Biochemist: The target is an XRE family transcriptional regulator from Planctomycetota, possibly just one domain of it.

Target sequence: MQRHKDRRDRQMTPKRKDPDLSTYQGRCGLRLRTLRERKGITVEELADKLGVSYGAVYRWERGDADPPLRFFPQLATLFGLKSPRLILSAD

Starting minibinder: SAEEIKSVLLILLRRGKKEVEKIRKSKDGKEKVANVVSRFSRLAKEVKDEPSVFEGFSKEDLDQYTKNFKSILKSVQ

This is the structural model for those sequences.
Amino acid sequence: MQRHKDRRDRQMTPKRKDPDLSTYQGRCGLRLRTLRERKGITVEELADKLGVSYGAVYRWERGDADPPLRFFPQLATLFGLKSPRLILSAD
Amino acid sequence: SAEEIKSVLLILLRRGKKEVEKIRKSKDGKEKVANVVSRFSRLAKEVKDEPSVFEGFSKEDLDQYTKNFKSILKSVQ
Repeated sequence: MQRHKDRRDRQMTPKRKDPDLSTYQGRCGLRLRTLRERKGITVEELADKLGVSYGAVYRWERGDADPPLRFFPQLATLFGLKSPRLILSAD
Repeated sequence: SAEEIKSVLLILLRRGKKEVEKIRKSKDGKEKVANVVSRFSRLAKEVKDEPSVFEGFSKEDLDQYTKNFKSILKSVQ
């Protein structure tokens, strides 16, 4: 019984794009998504905590926009980081 | 803290300048540079609109960086 793949198996290929890892901005988007997922925080939950739309969070995670600077301390706290700059990709 | 936020912005500015110099000669350089300029313009606007978030960074510095990025965008057209 097995092959029990997750429920997203229907692969409704989302219109959202993956981040472009050849750019610094895309690598930061992927890091943001990774940090969020490590904490088990959904996009909806993050958006609600920050008072932004789901679309804003998706744009950040694709590297299409940056989170506003005022959110970086709260993001670091939510992600368990010692400093807000650790939200950014090291390279 | 305001100092930590300034540190984040300085990293983004430094990385944005390096990114523009790297990508402006690529086949997709114009679009990629425009994206970097747009993101920098938004950061500069946030600093101007919320000065307590960003004590010590002058509006003139942000305006100059925005102008420099826009000039690079025109040069790749």

Structural biologist: Every structure and binding effect we discuss is a computer prediction, and none is measured.

Biochemist: What do Ile5→Met and Val8→Glu do in the binder's first helix?

Structural biologist: Predicted binding is greatly reduced. In the starting design, our baseline, Ile5 rests against the target's Leu69 and Pro73, and Val8 against its Phe72, Pro84 and Arg85. The variant cannot be placed reliably. A charge on this largely nonpolar patch is plausibly costly, though methionine may contribute.

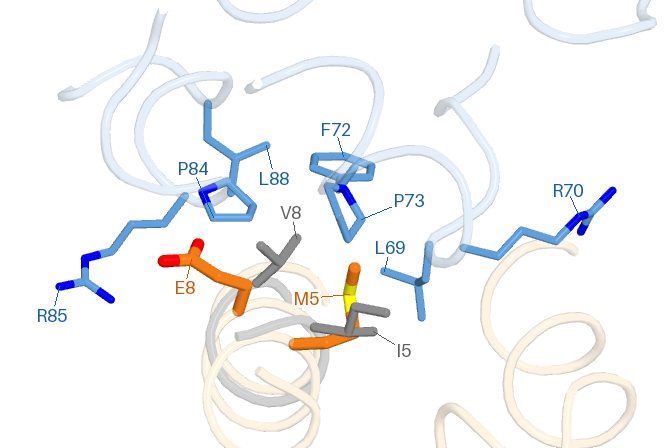
Val8→Glu and Ile5→Met overlaid on the baseline pose near target Leu69, Phe72, Pro73 and Pro84, with old side chains gray, new ones orange and target residues blue. In every panel, a dashed line is a polar contact in that particular model; a bond that most other predictions lack is treated as absent in the text.

Biochemist: How about Lys32→Glu and Arg39→Tyr, in the second helix?

Structural biologist: That design ranks lower. Binder position 32 only grazes the target either way. Arg39, however, forms a salt bridge with the target's Asp66, hydrogen-bonds to its Gly63 backbone and touches Gln25, Asp64 and Ala65. Tyrosine merely leans on Asp66. The lost charge pairing probably outweighs the contacts gained elsewhere.

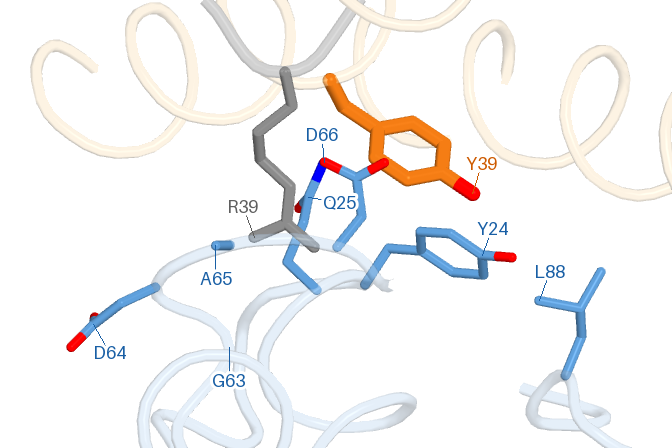
Arg39→Tyr with target Gln25, Gly63, Asp64, Ala65 and Asp66.

Biochemist: And Glu4→Arg in the first helix, with Glu50→Asp in the loop after the second?

Structural biologist: It ranks far lower, with no dependable binding arrangement. In the baseline, Glu4 lies against the target's Pro84 and Glu50 pairs with its Arg70. The shorter aspartate might not reach, and arginine adds positive charge near an already basic surface, but I cannot separate those effects.

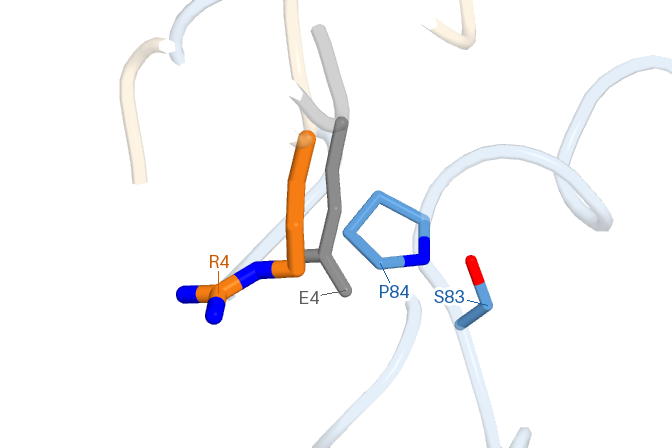
Glu4→Arg beside target Ser83 and Pro84.

Biochemist: What about Leu9→Arg and Ile11→Leu, both in the first helix?

Structural biologist: Predicted binding is sharply reduced, and the placement becomes uncertain. Leu9 normally meets the target's Leu69, and Ile11 its Arg85 and Leu88. Arginine looks a poor partner for leucine, although the subtler change of branching at 11 could also matter.

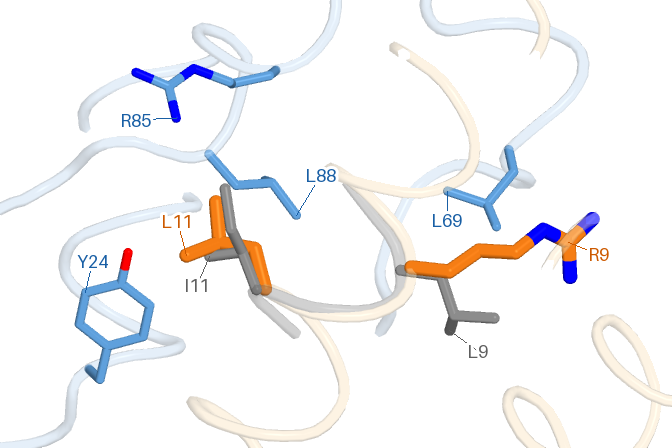
Ile11→Leu and Leu9→Arg with target Leu69, Arg85 and Leu88.

Biochemist: Staying in that helix, what happens with Ser7→Glu and Glu19→Asp?

Structural biologist: Predicted binding is greatly improved, and this becomes the baseline. Ser7 hardly reaches the target's Arg85, whereas Glu7 lies along it, forms a salt bridge and hydrogen-bonds to target Ser83. Asp19 gives up the contacts Glu19 makes with target Thr23 and Tyr24. The binder's Val8 and Val53 also gain contact with target Leu69, while its Arg39 loses some neighbors. Glu7 is the likelier benefit, but the mutations come together.

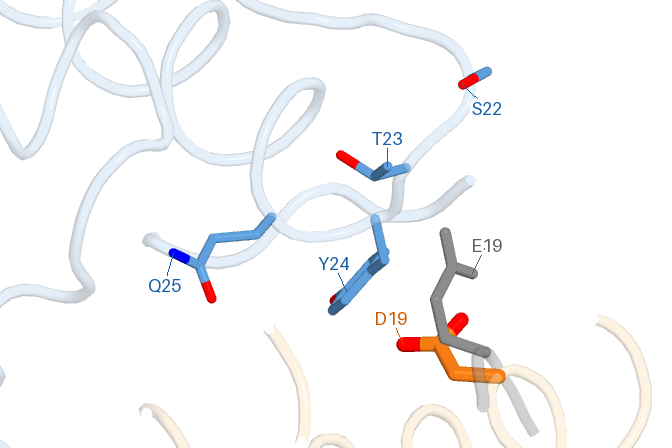
Glu19→Asp near target Thr23 and Tyr24.

Biochemist: On that baseline, how do Arg39→Leu and Glu50→Trp fare?

Structural biologist: They rank much lower, and no trustworthy pose emerges. Both mutations remove a salt bridge, Arg39's to the target's Asp66 and Glu50's to its Arg70. Hydrophobic side chains cannot supply that charge pairing, which may explain the result.

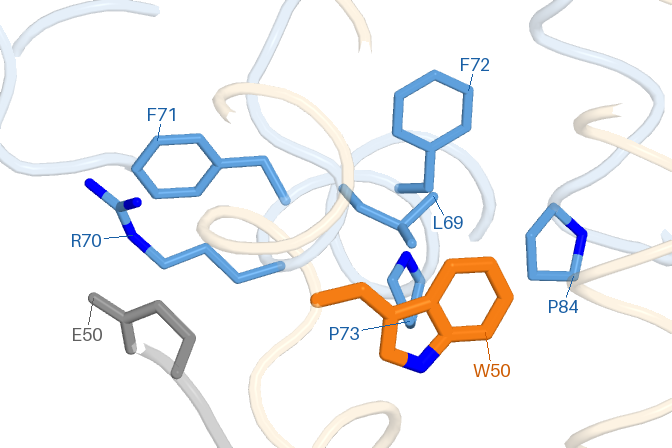
Glu50→Trp overlaid on the baseline pose near target Leu69 and Arg70.

Biochemist: What about Asn35→Gly in the second helix, with Glu50→Met?

Structural biologist: Predicted binding is reduced. Met50 still lies against the target's Arg70, but without a salt bridge, suggesting that contact alone is not enough. Binder position 35 only skims target Gln25 before and after, though glycine may loosen the helix. The binder's Arg15 also loses its hydrogen bond to the backbone of target Ala90.

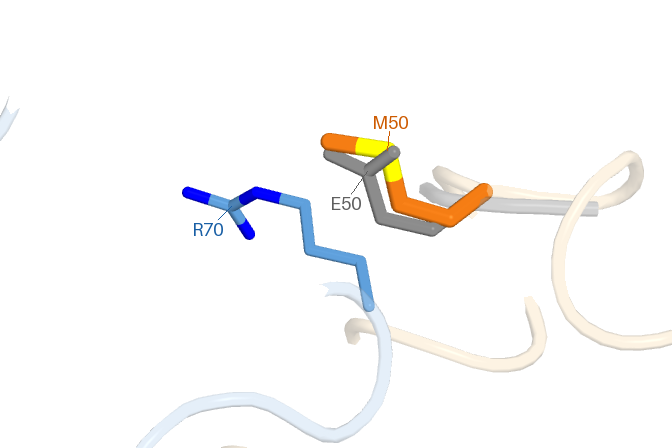
Glu50→Met beside target Arg70.

Biochemist: And Glu7→Asp, with Phe54→Tyr in the loop?

Structural biologist: This design falls far below the baseline. Asp7 keeps the charge but makes no lasting contact with the target's Ser83 or Arg85, presumably being too short. Phe54 sits against target Leu69, while Tyr54 instead engages target Arg70 and hydrogen-bonds to its backbone. The binder's Glu50 loses its salt bridge there too, so either mutation could be costly.

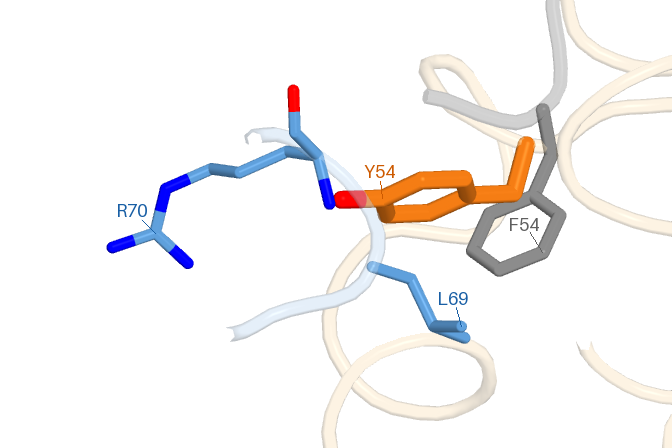
Phe54→Tyr with target Leu69 and Arg70.

Biochemist: What comes of Glu7→Tyr and Leu12→Met in the first helix?

Structural biologist: A large reduction in predicted binding. Tyr7 only brushes the target's Arg85, leaving neither the salt bridge nor the hydrogen bond to Ser83. Met12 keeps leucine's contact with target Leu88 and adds Asp66, so the visible losses point toward position 7.

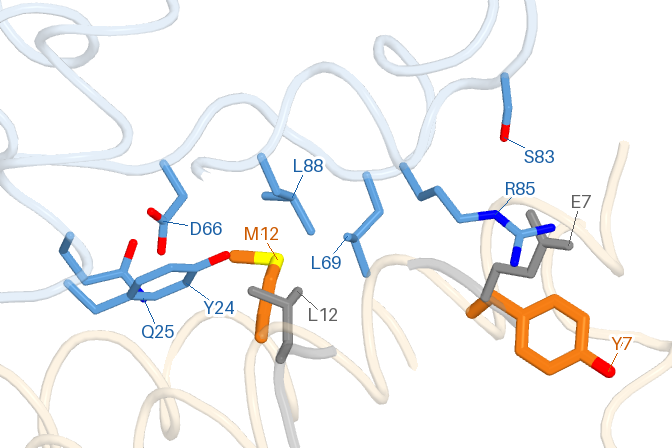
Leu12→Met and Glu7→Tyr with target Asp66, Ser83, Arg85 and Leu88.

Biochemist: How about Phe40→Leu in the second helix, with Glu50→Gln?

Structural biologist: The pair ranks far lower. Glutamine has glutamate's size without its charge, and scarcely meets the target's Arg70. Phe40 has no persistent target contact and Leu40 just grazes target Gln25, so any effect there may act through the binder's own fold. The binder's Glu7 also loses its hydrogen bond to target Ser83.

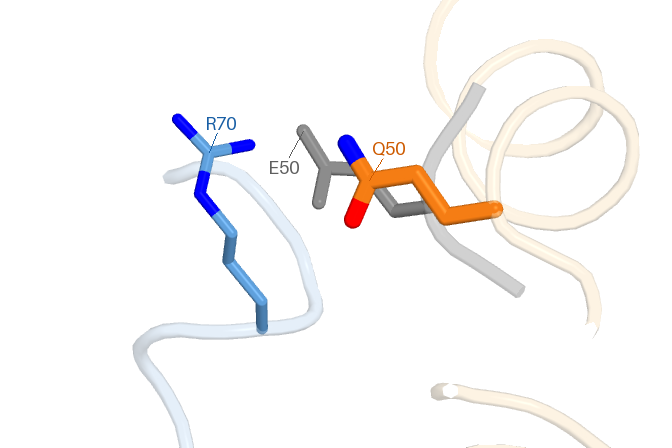
Glu50→Gln beside target Arg70.

Biochemist: And Ile11→Val in the first helix, with Glu46→Leu in the second?

Structural biologist: Predicted binding is strongly reduced, with no reliable docking. Glu46 nestles against the target's Pro68 and Leu69 and hydrogen-bonds to the backbone of Leu69 and Arg70, which a leucine side chain cannot do. Valine may also cover less of target Arg85 and Leu88 than Ile11 does.

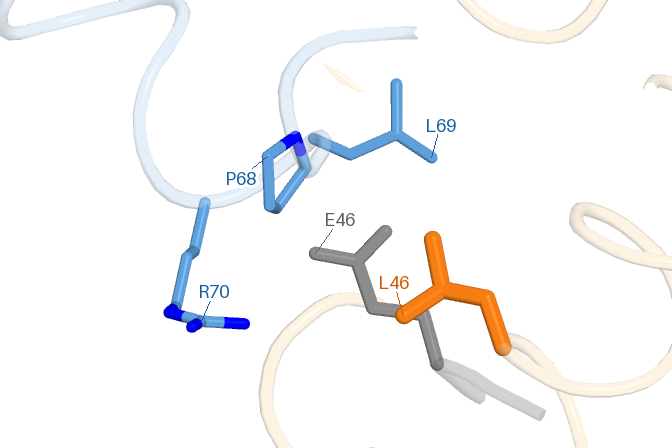
Glu46→Leu with target Pro68, Leu69 and Arg70.

Biochemist: What do Arg15→Met in the first helix and Val53→Ile in the loop do?

Structural biologist: They rank much lower, and the pose is unresolved. Arg15 rests on the target's Tyr24 and hydrogen-bonds to the backbone of Ala90 and Asp91 at its C-terminus. Methionine cannot donate those bonds. Val53 touches target Leu69 and Arg70, where isoleucine might be crowded.

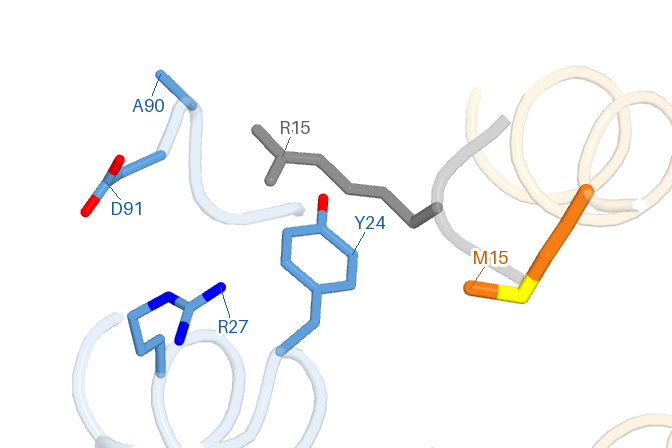
Arg15→Met overlaid on the baseline pose with target Tyr24, Arg27, Ala90 and Asp91.

Biochemist: What about Ile5→Val with Arg15→Glu?

Structural biologist: Here predicted binding is heavily reduced. Val5 retains the contacts with the target's Leu69 and Pro73. Glu15 still touches target Tyr24 and removes a potential repulsion with target Arg27, but loses the bonds to Ala90 and Asp91. I infer that those bonds matter more than the repulsion, though the smaller valine may share the cost.

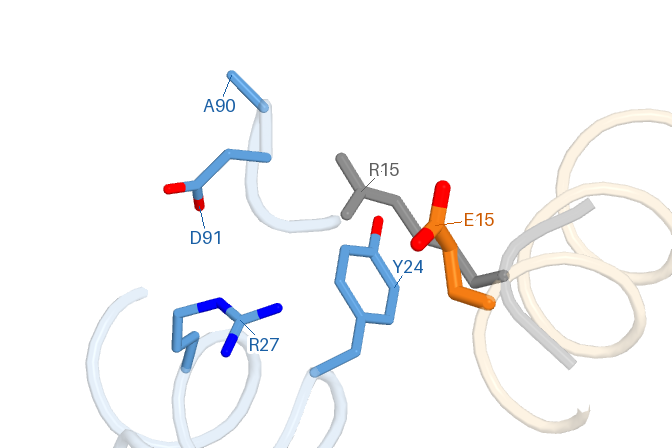
Arg15→Glu with target Tyr24, Arg27, Ala90 and Asp91.

Biochemist: And Glu7→Arg together with Glu46→Asp?

Structural biologist: That ranks far lower. Arg7 still contacts the target's Arg85, but now sets one positive charge against another. Asp46 keeps its contact and backbone bond with target Leu69, yet loses Pro68 and the bond to Arg70. Reversed charge and shorter reach could both contribute.

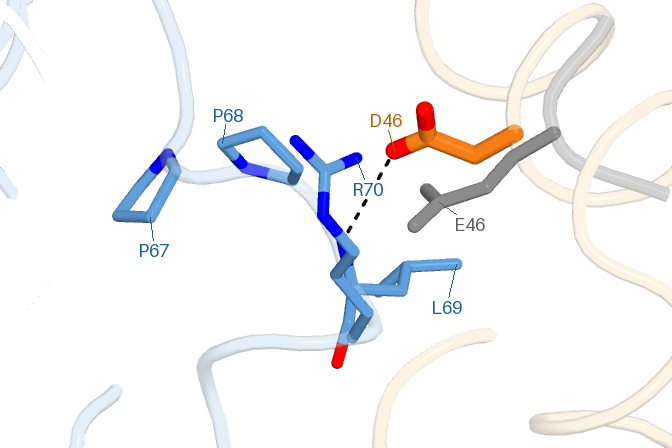
Glu46→Asp with target Pro68, Leu69 and Arg70.

Biochemist: How does Ile5→Leu fare with Lys32→Asn?

Structural biologist: Predicted binding is improved, and both mutations join the baseline. Leu5 meets the same target residues, Leu69 and Pro73, while Asn32 touches target Thr23 less than lysine does. Elsewhere, the binder's Glu46 gains a salt bridge with target Arg70, and its Val53 leaves Leu69. That bridge may help, but the contacts do not reveal which mutation is responsible.

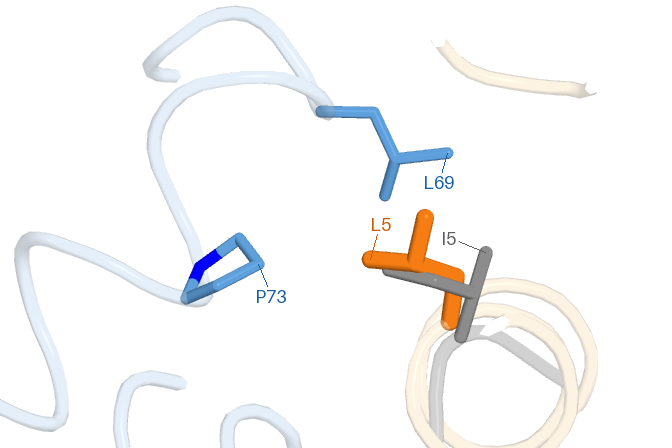
Ile5→Leu against target Leu69 and Pro73.

Biochemist: From there, what about Glu4→Leu and Arg15→Met?

Structural biologist: The design ranks far lower and has no convincing placement. Methionine again cannot make Arg15's bonds to the target's Ala90 and Asp91. Leucine might seem suited to target Pro84, which Glu4 touches, but its own effect is hidden in this pairing.

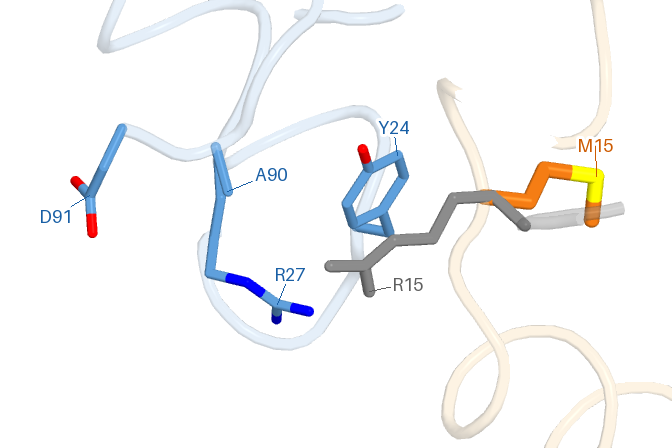
Arg15→Met with target Tyr24, Arg27, Ala90 and Asp91.

Biochemist: And Glu4→Gly with Glu50→Ile?

Structural biologist: Predicted binding is greatly reduced. Glycine leaves almost nothing against the target's Pro84. Ile50 still touches target Arg70 but cannot pair with its charge, and the binder's Glu46 loses its salt bridge there as well. Leaving Arg70 without these acidic partners is a plausible cause.

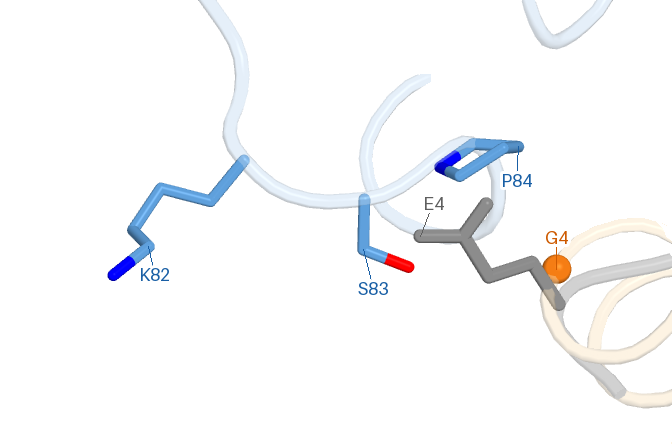
Glu4→Gly near target Lys82, Ser83 and Pro84.

Biochemist: What about Ser38→Glu and Arg39→Met, neighbors in the second helix?

Structural biologist: They rank lower. Ser38 only skims the target's Asp64, whereas Glu38 hydrogen-bonds to its Gln25 and touches Ala65, but brings negative charge near Asp66. Met39 simply rests on Asp66, losing arginine's salt bridge, its hydrogen bond to Gln25 and its contact with Tyr24. This acidic patch seems to prefer a positive partner.

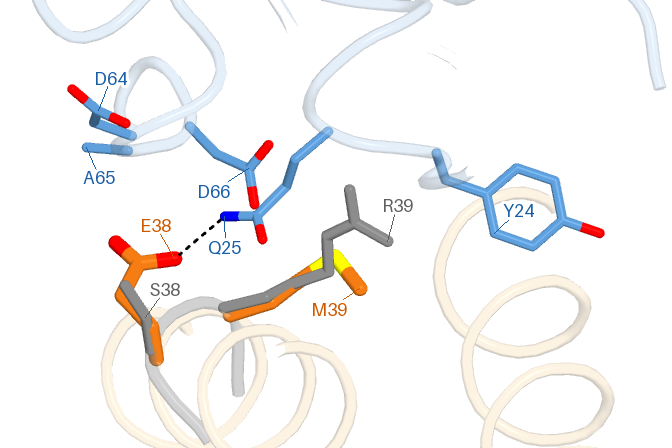
Arg39→Met and Ser38→Glu with target Tyr24, Gln25, Asp64, Ala65 and Asp66.

Biochemist: Which design ranks highest overall?

Structural biologist: The one carrying Ile5→Leu, Ser7→Glu, Glu19→Asp and Lys32→Asn. It ranks far above the start, and its interface is predicted with confidence.

Final sequence: SAEELKEVLLILLRRGKKDVEKIRKSKDGKENVANVVSRFSRLAKEVKDEPSVFEGFSKEDLDQYTKNFKSILKSVQ

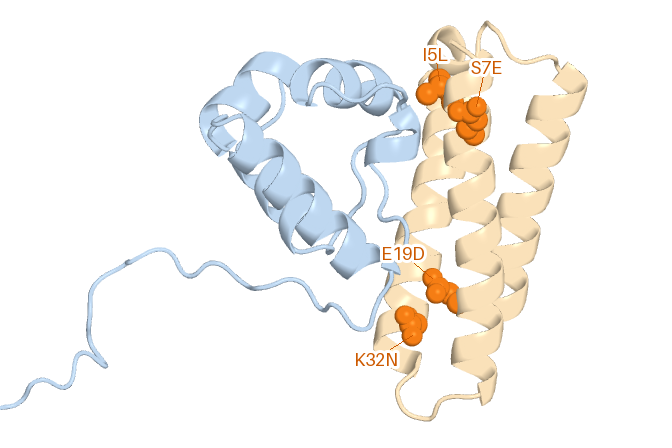
The whole final complex, with the target pale blue, the binder pale orange and side chains that differ from the start as orange spheres.

Biochemist: So what does this target want from a binder?

Structural biologist: The predictions favor a hydrophobic face edged with well-placed charges, though the mutations come in pairs, so each preference is an inference. The binder's Leu5, Val8, Leu9, Ile11, Leu12 and Phe54 cover the surface formed by the target's Leu69, Phe72, Pro73, Pro84 and Leu88.

Around that face, they favor glutamate at binder position 7 for the target's Arg85 and Ser83, and at 46 and 50 for its Arg70 and the nearby backbone. Arginine suits position 15, bonding to the target's C-terminal backbone, and 39, pairing with its Asp66. Every design replacing Glu4 also ranks lower, though its contact with target Pro84 does not fully explain why.

The predictions argue against putting charges at binder positions 8 and 9, shortening the glutamates at 7, 46 and 50 to aspartate, and neutralizing or reversing those edge charges, even when the replacement still touches the target.